Shaping a minibinder for a VOC domain-containing protein

A tryptophan, its broad ring projecting from a strand, is the landmark of this binding site. It belongs to the target, a VOC domain-containing protein from the Terrabacteria group, and faces a 75-residue minibinder with three helices.

Target sequence: MTVPALNSVAWFEFGTDQPEKVKEFYGELFDWRYVLNTNTPGVTYHSVMTPGAQQPTGGVWESEGKFPNYAIFHVLVQDVAATVKRAGELGAKVLMEPASDSAGFTFARLQDTAGNHFGVFSVPAP

Starting binder sequence: SRNVSKEEIRKELEDLIEAMRNNPPKTFREALEAFFIFVAVANGIVEPAEKYPEVREAIRKAYRGLQEIFRPFMQ

Computed backbone of the complex, before any changes:
């Protein structure tokens, strides 16, 4: 497994009430392919395989119309809490705070100084 | 936005974590995918999380459940 570079866009996702339309559109436009997750009963989620990738690069979550549709990118970082603090110093708004644990699987959702939402996440060290 | 109650959100998060406990990830790849499923659900509720402390607390509780599930993959 190739680990993406720190500070790179390493995951994107859609939350949508029309996942079949999303999958069809981007599949026809960009030749994306999809793998249904079967390990989490009660959730409909597809991983996205973009051309040339040897592992998934994003996901499509079926929200069942419960929440607004969205598309968002996530940046892989070494330390989410430190990144959130630095982002705040740069003028970002914290929309969802990370867990208190500084190592492992965590994420935060931020709003940049122009009002756009994005995510940051970390994974356990290899 | 659909009008989803704070109690429905709490139940959704609880059900997600319970589903993951009942079929826990067996590989790092599976753990990563389960993590992004949680992230997707959390991103769907960003507006209620901004407004309601009860939703933020439900998210924190779900995070603690994930940490227990993912313990074999955290070093």
């Amino acid at each position: 497994m190739t680990v993406p570079a720190l500070n790179s866009v390493a995951w994107f996702e859609f939350g949508t009430d029309q996942p079949e339309k999303v999958k069809e559109f981007y599949g026809e436009l960009f030749d994306w392919r999809y793998v249904l997750n079967t390990n989490t009963p009660g959730v409909t989620y597809h991983s996205v395989m973009t051309p040339g990738a040897q592992q998934p690069t994003g996901g499509v979550w079926e929200s069942e119309g419960k929440f607004p549709n969205y598309a968002i990118f996530h940046v892989l970082v070494q330390d989410v809490a430190a990144t959130v603090k630095r982002a705040g110093e740069l003028g970002a708004k914290v929309l969802m705070e990370p867990a208190s644990d500084s190592a492992g699987f965590t994420f935060a959702r931020l709003q940049d100084t122009a009002g756009n939402h994005f995510g940051v996440f970390s994974v356990p060290a290899p | 936005s659909r009008n989803v109650s704070k109690e429905e959100i709490r139940k959704e998060l609880e059900d997600l974590i319970e589903a993951m406990r009942n079929n826990p990830p067996k590989t790092f790849r599976e753990a990563l995918e389960a993590f992004f499923i949680f992230v997707a659900v959390a991103n769907g509720i960003v507006e209620p999380a901004e407004k309601y402390p009860e939703v933020r607390e439900a998210i924190r509780k779900a995070y603690r459940g994930l940490q227990e599930i993912f313990r074999p993959f955290m070093q």

All structures and outcomes here are computed, not measured. Each mutant is made from the template, the best binder so far, and compared with it. Mutations are always in the binder.

1. Would you expect methionine in place of Phe35, with lysine in place of Glu47, to help the binder engage the target? No, the pair is predicted to hinder engagement. On helix 2, Phe35 nestles among the target's Phe105, Thr106, Phe107 and Phe121, and methionine keeps only Phe105 and Phe121. Position 47 makes no lasting contact in either form, so the missing ring is the likelier cause.

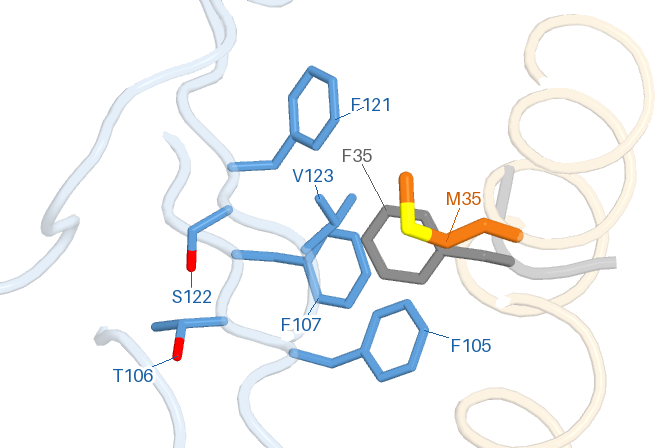
Methionine (orange) in place of Phe35 (gray), with target residues including Phe105, Phe107 and Phe121 in blue. Each close-up shows one of several predicted models, with close polar atoms joined by dashes; the description keeps to bonds found in a majority of the models.

2. What's the likely effect of histidine in place of Arg29 and aspartate in place of Phe35? A large loss in predicted binding. The mutant cannot be placed reliably on the target, so its contacts are unknown. In the template, Arg29 touches the target's Met1 and hydrogen-bonds to its Gln55, while Phe35 lies among aromatic rings. Burying a charge there would probably be costly, though either mutation may contribute.

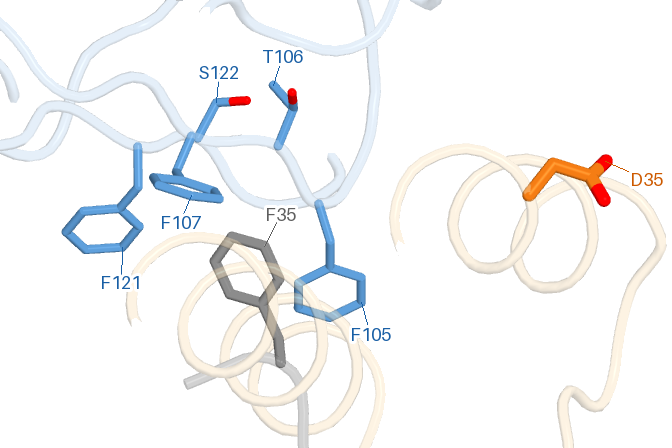
Aspartate in place of Phe35, laid onto the template's pose beside target Phe105, Phe107 and Phe121.

3. Is glutamine in place of Val39, with threonine in place of Met74, something you'd regret ordering? No, predicted binding improves, and this mutant becomes the template. Gln39 keeps valine's contact with target Phe107 and also reaches target His74, forming a hydrogen bond. Near the binder's end, position 74 trades target Gly104 for Ala103. Pairing an amide with the histidine is a plausible source of the gain, but neither mutation is tested alone.

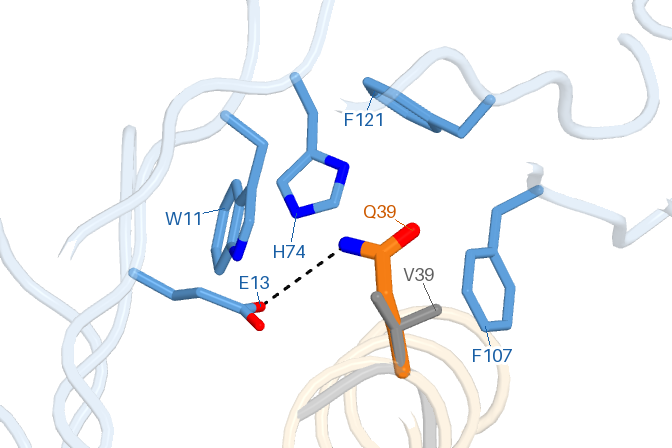
Glutamine in place of Val39, with target Trp11, His74 and Phe107.

4. With methionine in place of Ile45, how well does the binder bind? Better than before, by prediction, and the mutation is carried forward. Both side chains rest against Phe67 in a target loop. Flexible, unbranched methionine may fit that ring more comfortably, but the partner is unchanged and the contacts alone do not explain the gain.

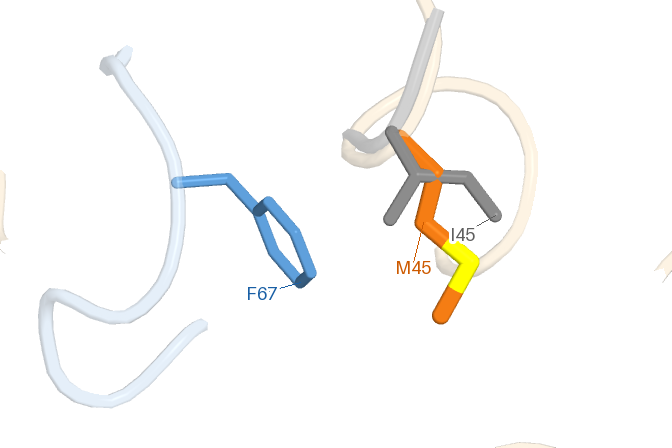
Methionine in place of Ile45, next to target Phe67.

5. Is the mutant with valine in place of Phe35, valine in place of Glu50 and tyrosine in place of Phe73 affinity-enhancing, affinity-reducing or neutral? Affinity-reducing, as modelled. Of the old ring's target partners, Val35 retains just Phe105. Val50 settles against target Leu95, and position 73 still only grazes the surface. A short hydrophobic side chain seems unable to fill the space at position 35.

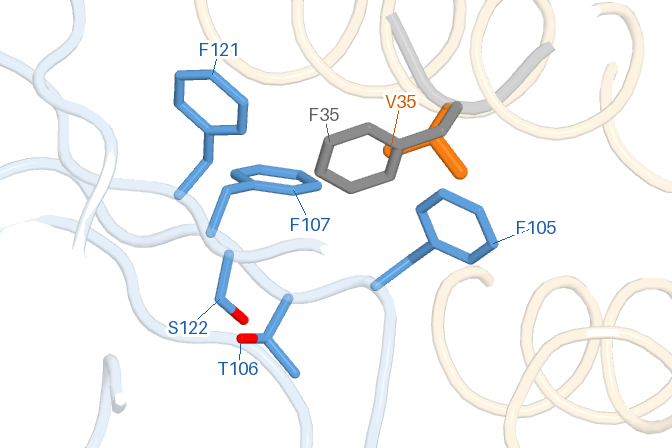
Valine in place of Phe35, with target Phe105, Phe107 and Phe121.

6. Would you expect methionine in place of Ala31 and phenylalanine in place of Ala42 to help? No, they are expected to hinder engagement. These helix 2 positions keep their target partners, Phe105 and Phe107 respectively. Meanwhile, the binder's Phe38 leaves target Phe107, and its Asn23 loses a hydrogen bond to the backbone of target Asn39. The extra bulk may crowd places where alanine already fits.

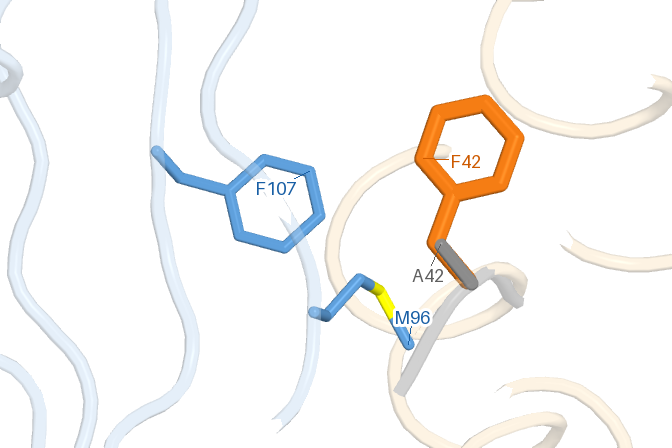
Phenylalanine in place of Ala42, with target Met96 and Phe107.

7. What's the likely effect of tyrosine in place of Asn43? A loss in predicted binding. On helix 2, Asn43 hydrogen-bonds to the target's Glu13 and Arg109, and its backbone also bonds to that arginine. Tyrosine gives up these bonds, lying against the target's Tyr70, Ile72 and Arg109 and bonding to its His117. A compact amide, able to donate and accept hydrogen bonds, appears better suited to this charged spot.

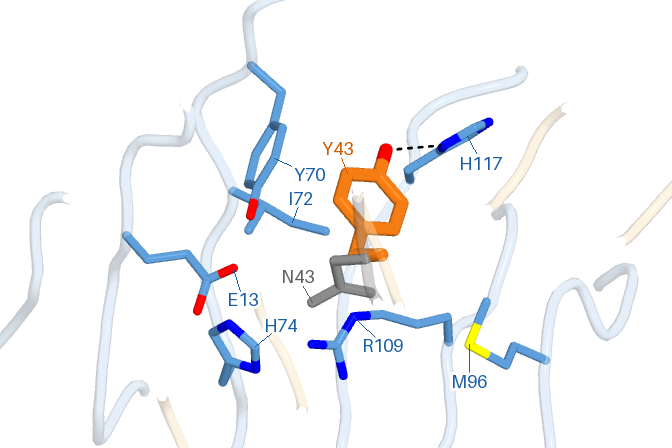
Tyrosine in place of Asn43, with target Glu13, Tyr70, Arg109 and His117.

8. Would you regret ordering valine in place of Ala40? Probably, since computed binding gets worse. Ala40, on helix 2, sits against target Trp61 while its backbone hydrogen-bonds to target Tyr70. Valine keeps the tryptophan contact but loses the bond. The binder also shifts, parting its Val4 and Glu12 from target Lys66 and its Ile9 from target Phe67. There seems to be little room here beyond a methyl group.

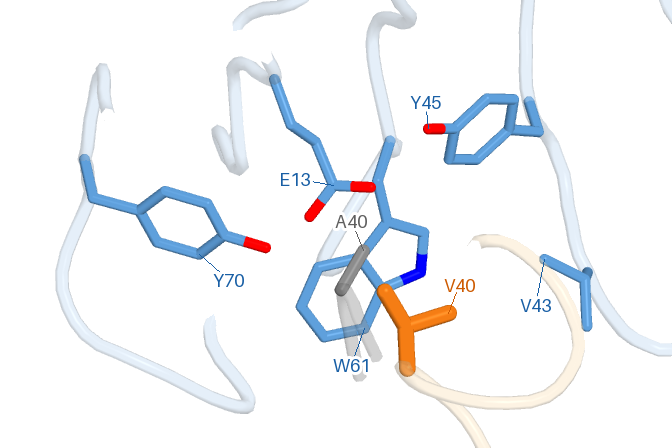
Valine in place of Ala40, with target Tyr45, Trp61 and Tyr70.

9. With glutamine in place of Ala31, tryptophan in place of Ile37 and glutamate in place of Tyr63, how well does the binder bind? Far less well, by prediction, and no dependable arrangement of the complex emerges. In the template, Ala31 meets target Phe105, Ile37 meets target Asn37, Val43 and Tyr45, and Tyr63 on helix 3 covers target Pro98 and Ala99. Crowding on helix 2 or a new charge against a nonpolar patch could each be responsible.

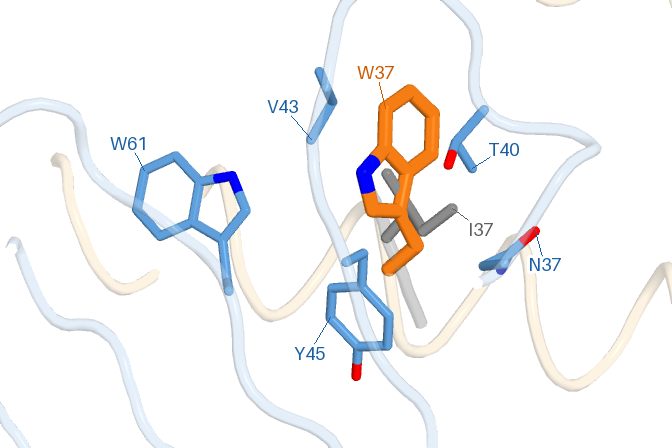
Tryptophan in place of Ile37, with target Asn37, Val43, Tyr45 and Trp61.

10. How would you classify the mutant with serine in place of Glu33, phenylalanine in place of Ala40 and leucine in place of Met45? Strongly affinity-reducing, as computed. The binder moves, and Ser33 finds the target's Trp11 and Ser47. Phe40 touches target Val43 and Trp61 but lacks the backbone bond to target Tyr70, while Leu45 loses target Phe67. The displacement resembles that with valine at position 40, suggesting that bulk there is again part of the problem.

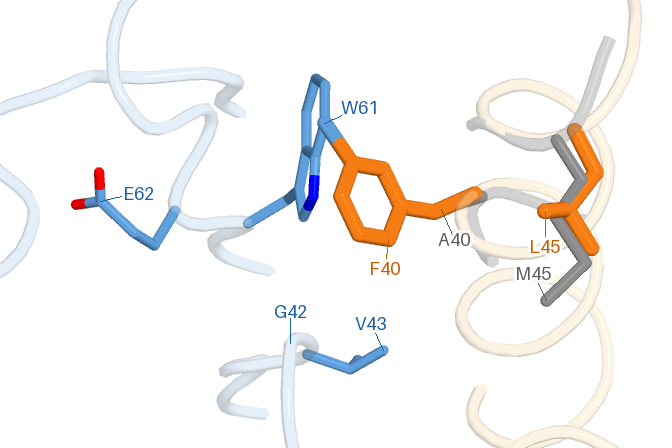
Phenylalanine in place of Ala40 and leucine in place of Met45, with the template laid onto the new pose near target Val43 and Trp61.

11. Would you expect isoleucine in place of Asn43, glycine in place of Glu50 and isoleucine in place of Gln67 to help? No, they are predicted to hinder engagement severely. Ile43 touches the target's Phe67, Met96 and Arg109, but the hydrogen bonds to its Glu13 and Arg109 disappear. Binder positions 50 and 67 have little contact to lose. The missing bonds probably matter, and glycine may also loosen helix 2.

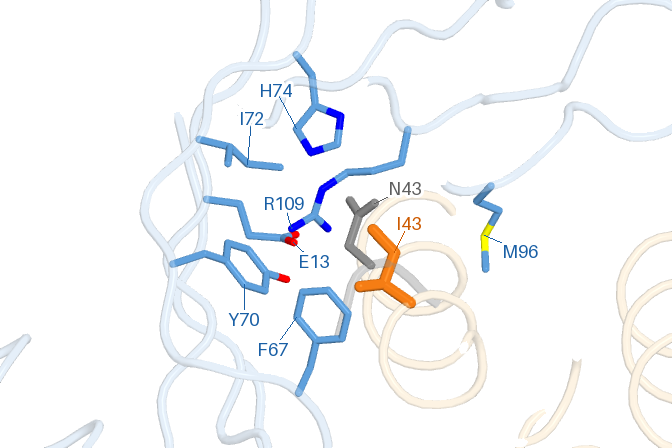
Isoleucine in place of Asn43, with target Glu13, Phe67, Met96 and Arg109.

12. What's the likely effect of tyrosine in place of Phe28? No real change in predicted binding, so the template stays. Phe28, early in helix 2, touches the target's Phe105 and Pro124. Tyrosine adds the target's Met1, Ala125 and Pro126, plus a hydrogen bond to the Pro124 backbone. These additions involve the target's chain ends, whose likely mobility may limit their value.

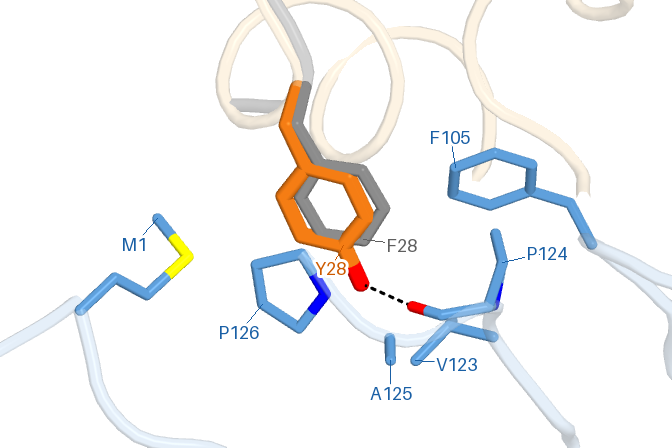
Tyrosine in place of Phe28, with target Met1, Phe105, Pro124 and Pro126.

13. Would you regret ordering tyrosine in place of Phe28, phenylalanine in place of Tyr63 and leucine in place of Phe70? No, modelled binding improves, and all three enter the template. Tyr28 again bonds to the backbone of target Pro124. Phe63 gives up a hydrogen bond to the backbone of target Phe105, keeps target Pro98 and Ala99, and trades target Thr106 for Phe107. Leu70 stays against target Phe105. Since Tyr28 alone is neutral, the gain probably needs one or both helix 3 mutations, perhaps through a better nonpolar fit.

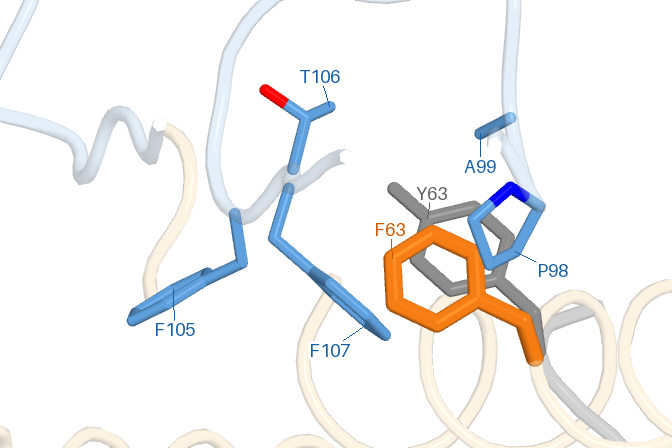
Phenylalanine in place of Tyr63, with target Pro98, Ala99 and Phe107.

14. With tyrosine in place of Glu12, arginine in place of Tyr28 and threonine in place of Arg29, how well does the binder bind? About as well as before, by prediction, and the template stands. On helix 1, Tyr12 exchanges a salt bridge to target Lys66 for contact with that lysine and a hydrogen bond to target Trp61. Arg28 preserves the bond to target Pro124, and Thr29 sheds only glancing contacts. These exchanges may be small or may cancel.

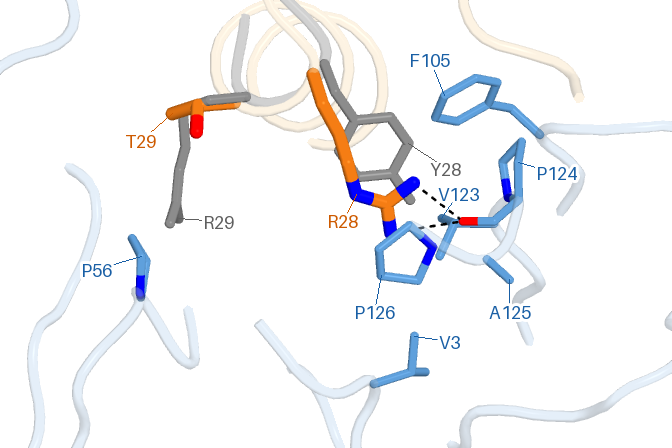
Arginine in place of Tyr28 and threonine in place of Arg29, with target Pro56, Pro124 and Pro126.

15. Is glutamine in place of Arg2 affinity-enhancing, affinity-reducing or neutral? It is predicted to be neutral and is not kept. Arg2, in the binder's opening loop, shares a backbone-to-backbone hydrogen bond with target Gly65, whereas glutamine has no persistent partner. A bond so near the chain's end probably contributes little.

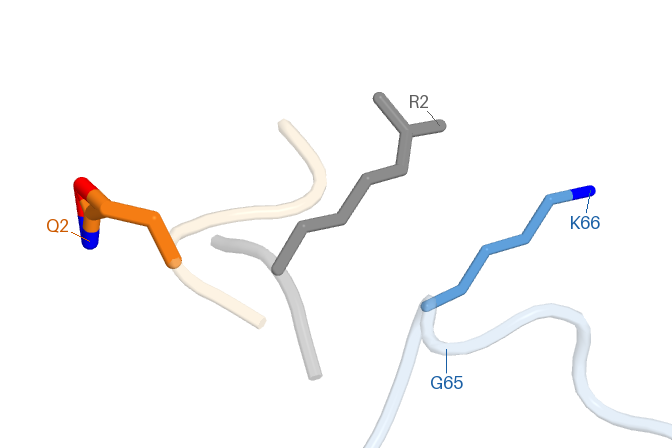
Glutamine in place of Arg2, with target Gly65 and Lys66.

16. Would you expect lysine in place of Leu16 and glutamine in place of Ala40 to help? No, modelled engagement suffers greatly. Gln40 keeps the target's Trp61 and Tyr70, reaches its Glu13 and Tyr45, and bonds to its Phe14 backbone. Lys16 presses on target Val43, which leucine only brushes. However, the binder's Met20, Asn23 and Glu30 lose contacts with the target loop at Asn39 and Thr40. Bulk at position 40, charge at position 16 or both may disturb the wider fit.

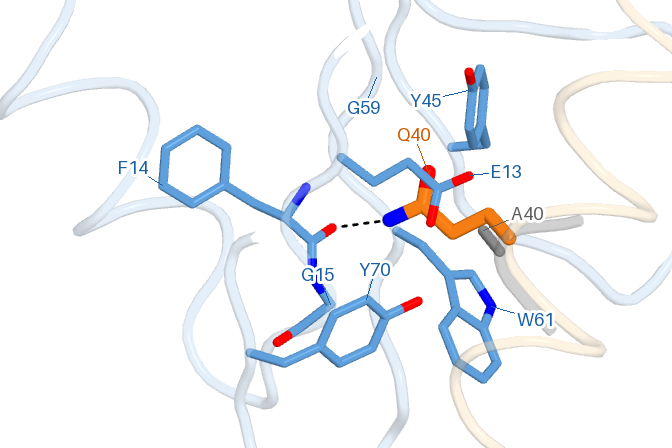
Glutamine in place of Ala40, with target Glu13, Phe14, Tyr45, Trp61 and Tyr70.

17. What's the likely effect of tyrosine in place of Glu12 and phenylalanine in place of Arg29? No real change in computed binding, and neither is kept. Tyr12 again meets the target's Trp61 and Lys66, with a hydrogen bond to the tryptophan replacing the salt bridge. Phe29 reaches target Met1, whereas arginine merely skims target Gln55 and Pro56. Both positions appear tolerant of quite different chemistry.

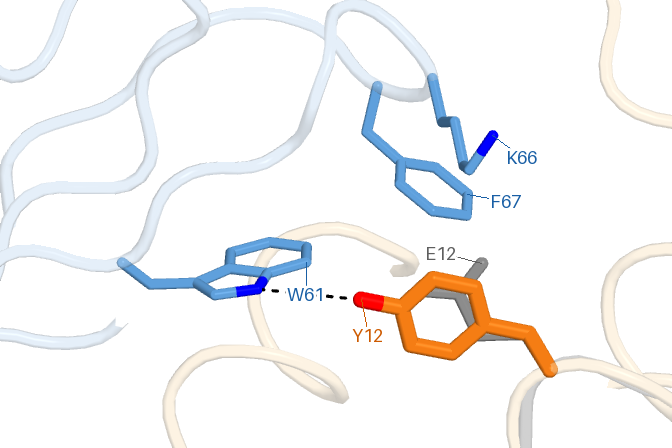
Tyrosine in place of Glu12, with target Trp61, Lys66 and Phe67.

18. Would you regret ordering proline in place of Val46 and lysine in place of Arg60? Probably, as predicted binding gets worse. Val46 touches the target's Leu95, Met96 and Arg109, and proline retains only the arginine. Lys60 preserves the contact with target Pro98. Proline is the likelier cause, since it covers less of the target and lacks the backbone hydrogen that helps hold a helix together.

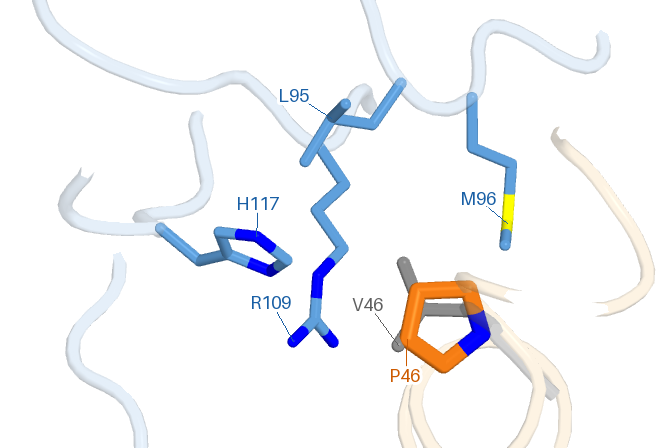
Proline in place of Val46, with target Leu95, Met96 and Arg109.

The best design overall is mutant 13, which carries Tyr28, Gln39, Met45, Phe63, Leu70 and Thr74. It is predicted to bind far better than the starting binder, and its interface is modelled with confidence.

Its sequence: SRNVSKEEIRKELEDLIEAMRNNPPKTYREALEAFFIFQAVANGMVEPAEKYPEVREAIRKAFRGLQEILRPFTQ

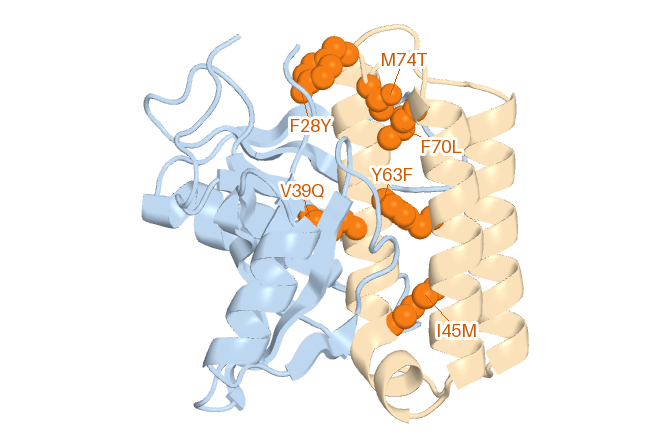
The final complex, with the target pale blue, the binder pale orange and side chains that differ from the start as orange spheres.

The predictions favor a binder whose helix 2 carries the interface. They most clearly support a small alanine at position 40 against target Trp61, asparagine at 43 bonding to target Glu13 and Arg109, and methionine over isoleucine at 45 against target Phe67, since each is tested by a single mutation. Combined mutations also point to phenylalanine at 35 for the target's aromatic cluster, glutamine at 39 for its His74, and valine at 46 for its Leu95 and Met96. On helix 3, nonpolar Phe63 and Leu70 are favored in a set with helix 2's Tyr28.

Binder positions 2, 12, 28 and 29 appear to allow some freedom. The predictions argue against enlarging the alanine at 40, and perhaps those at 31 and 42. They also disfavor a smaller or charged side chain at 35, a bulky or nonpolar one at 43, and proline at 46.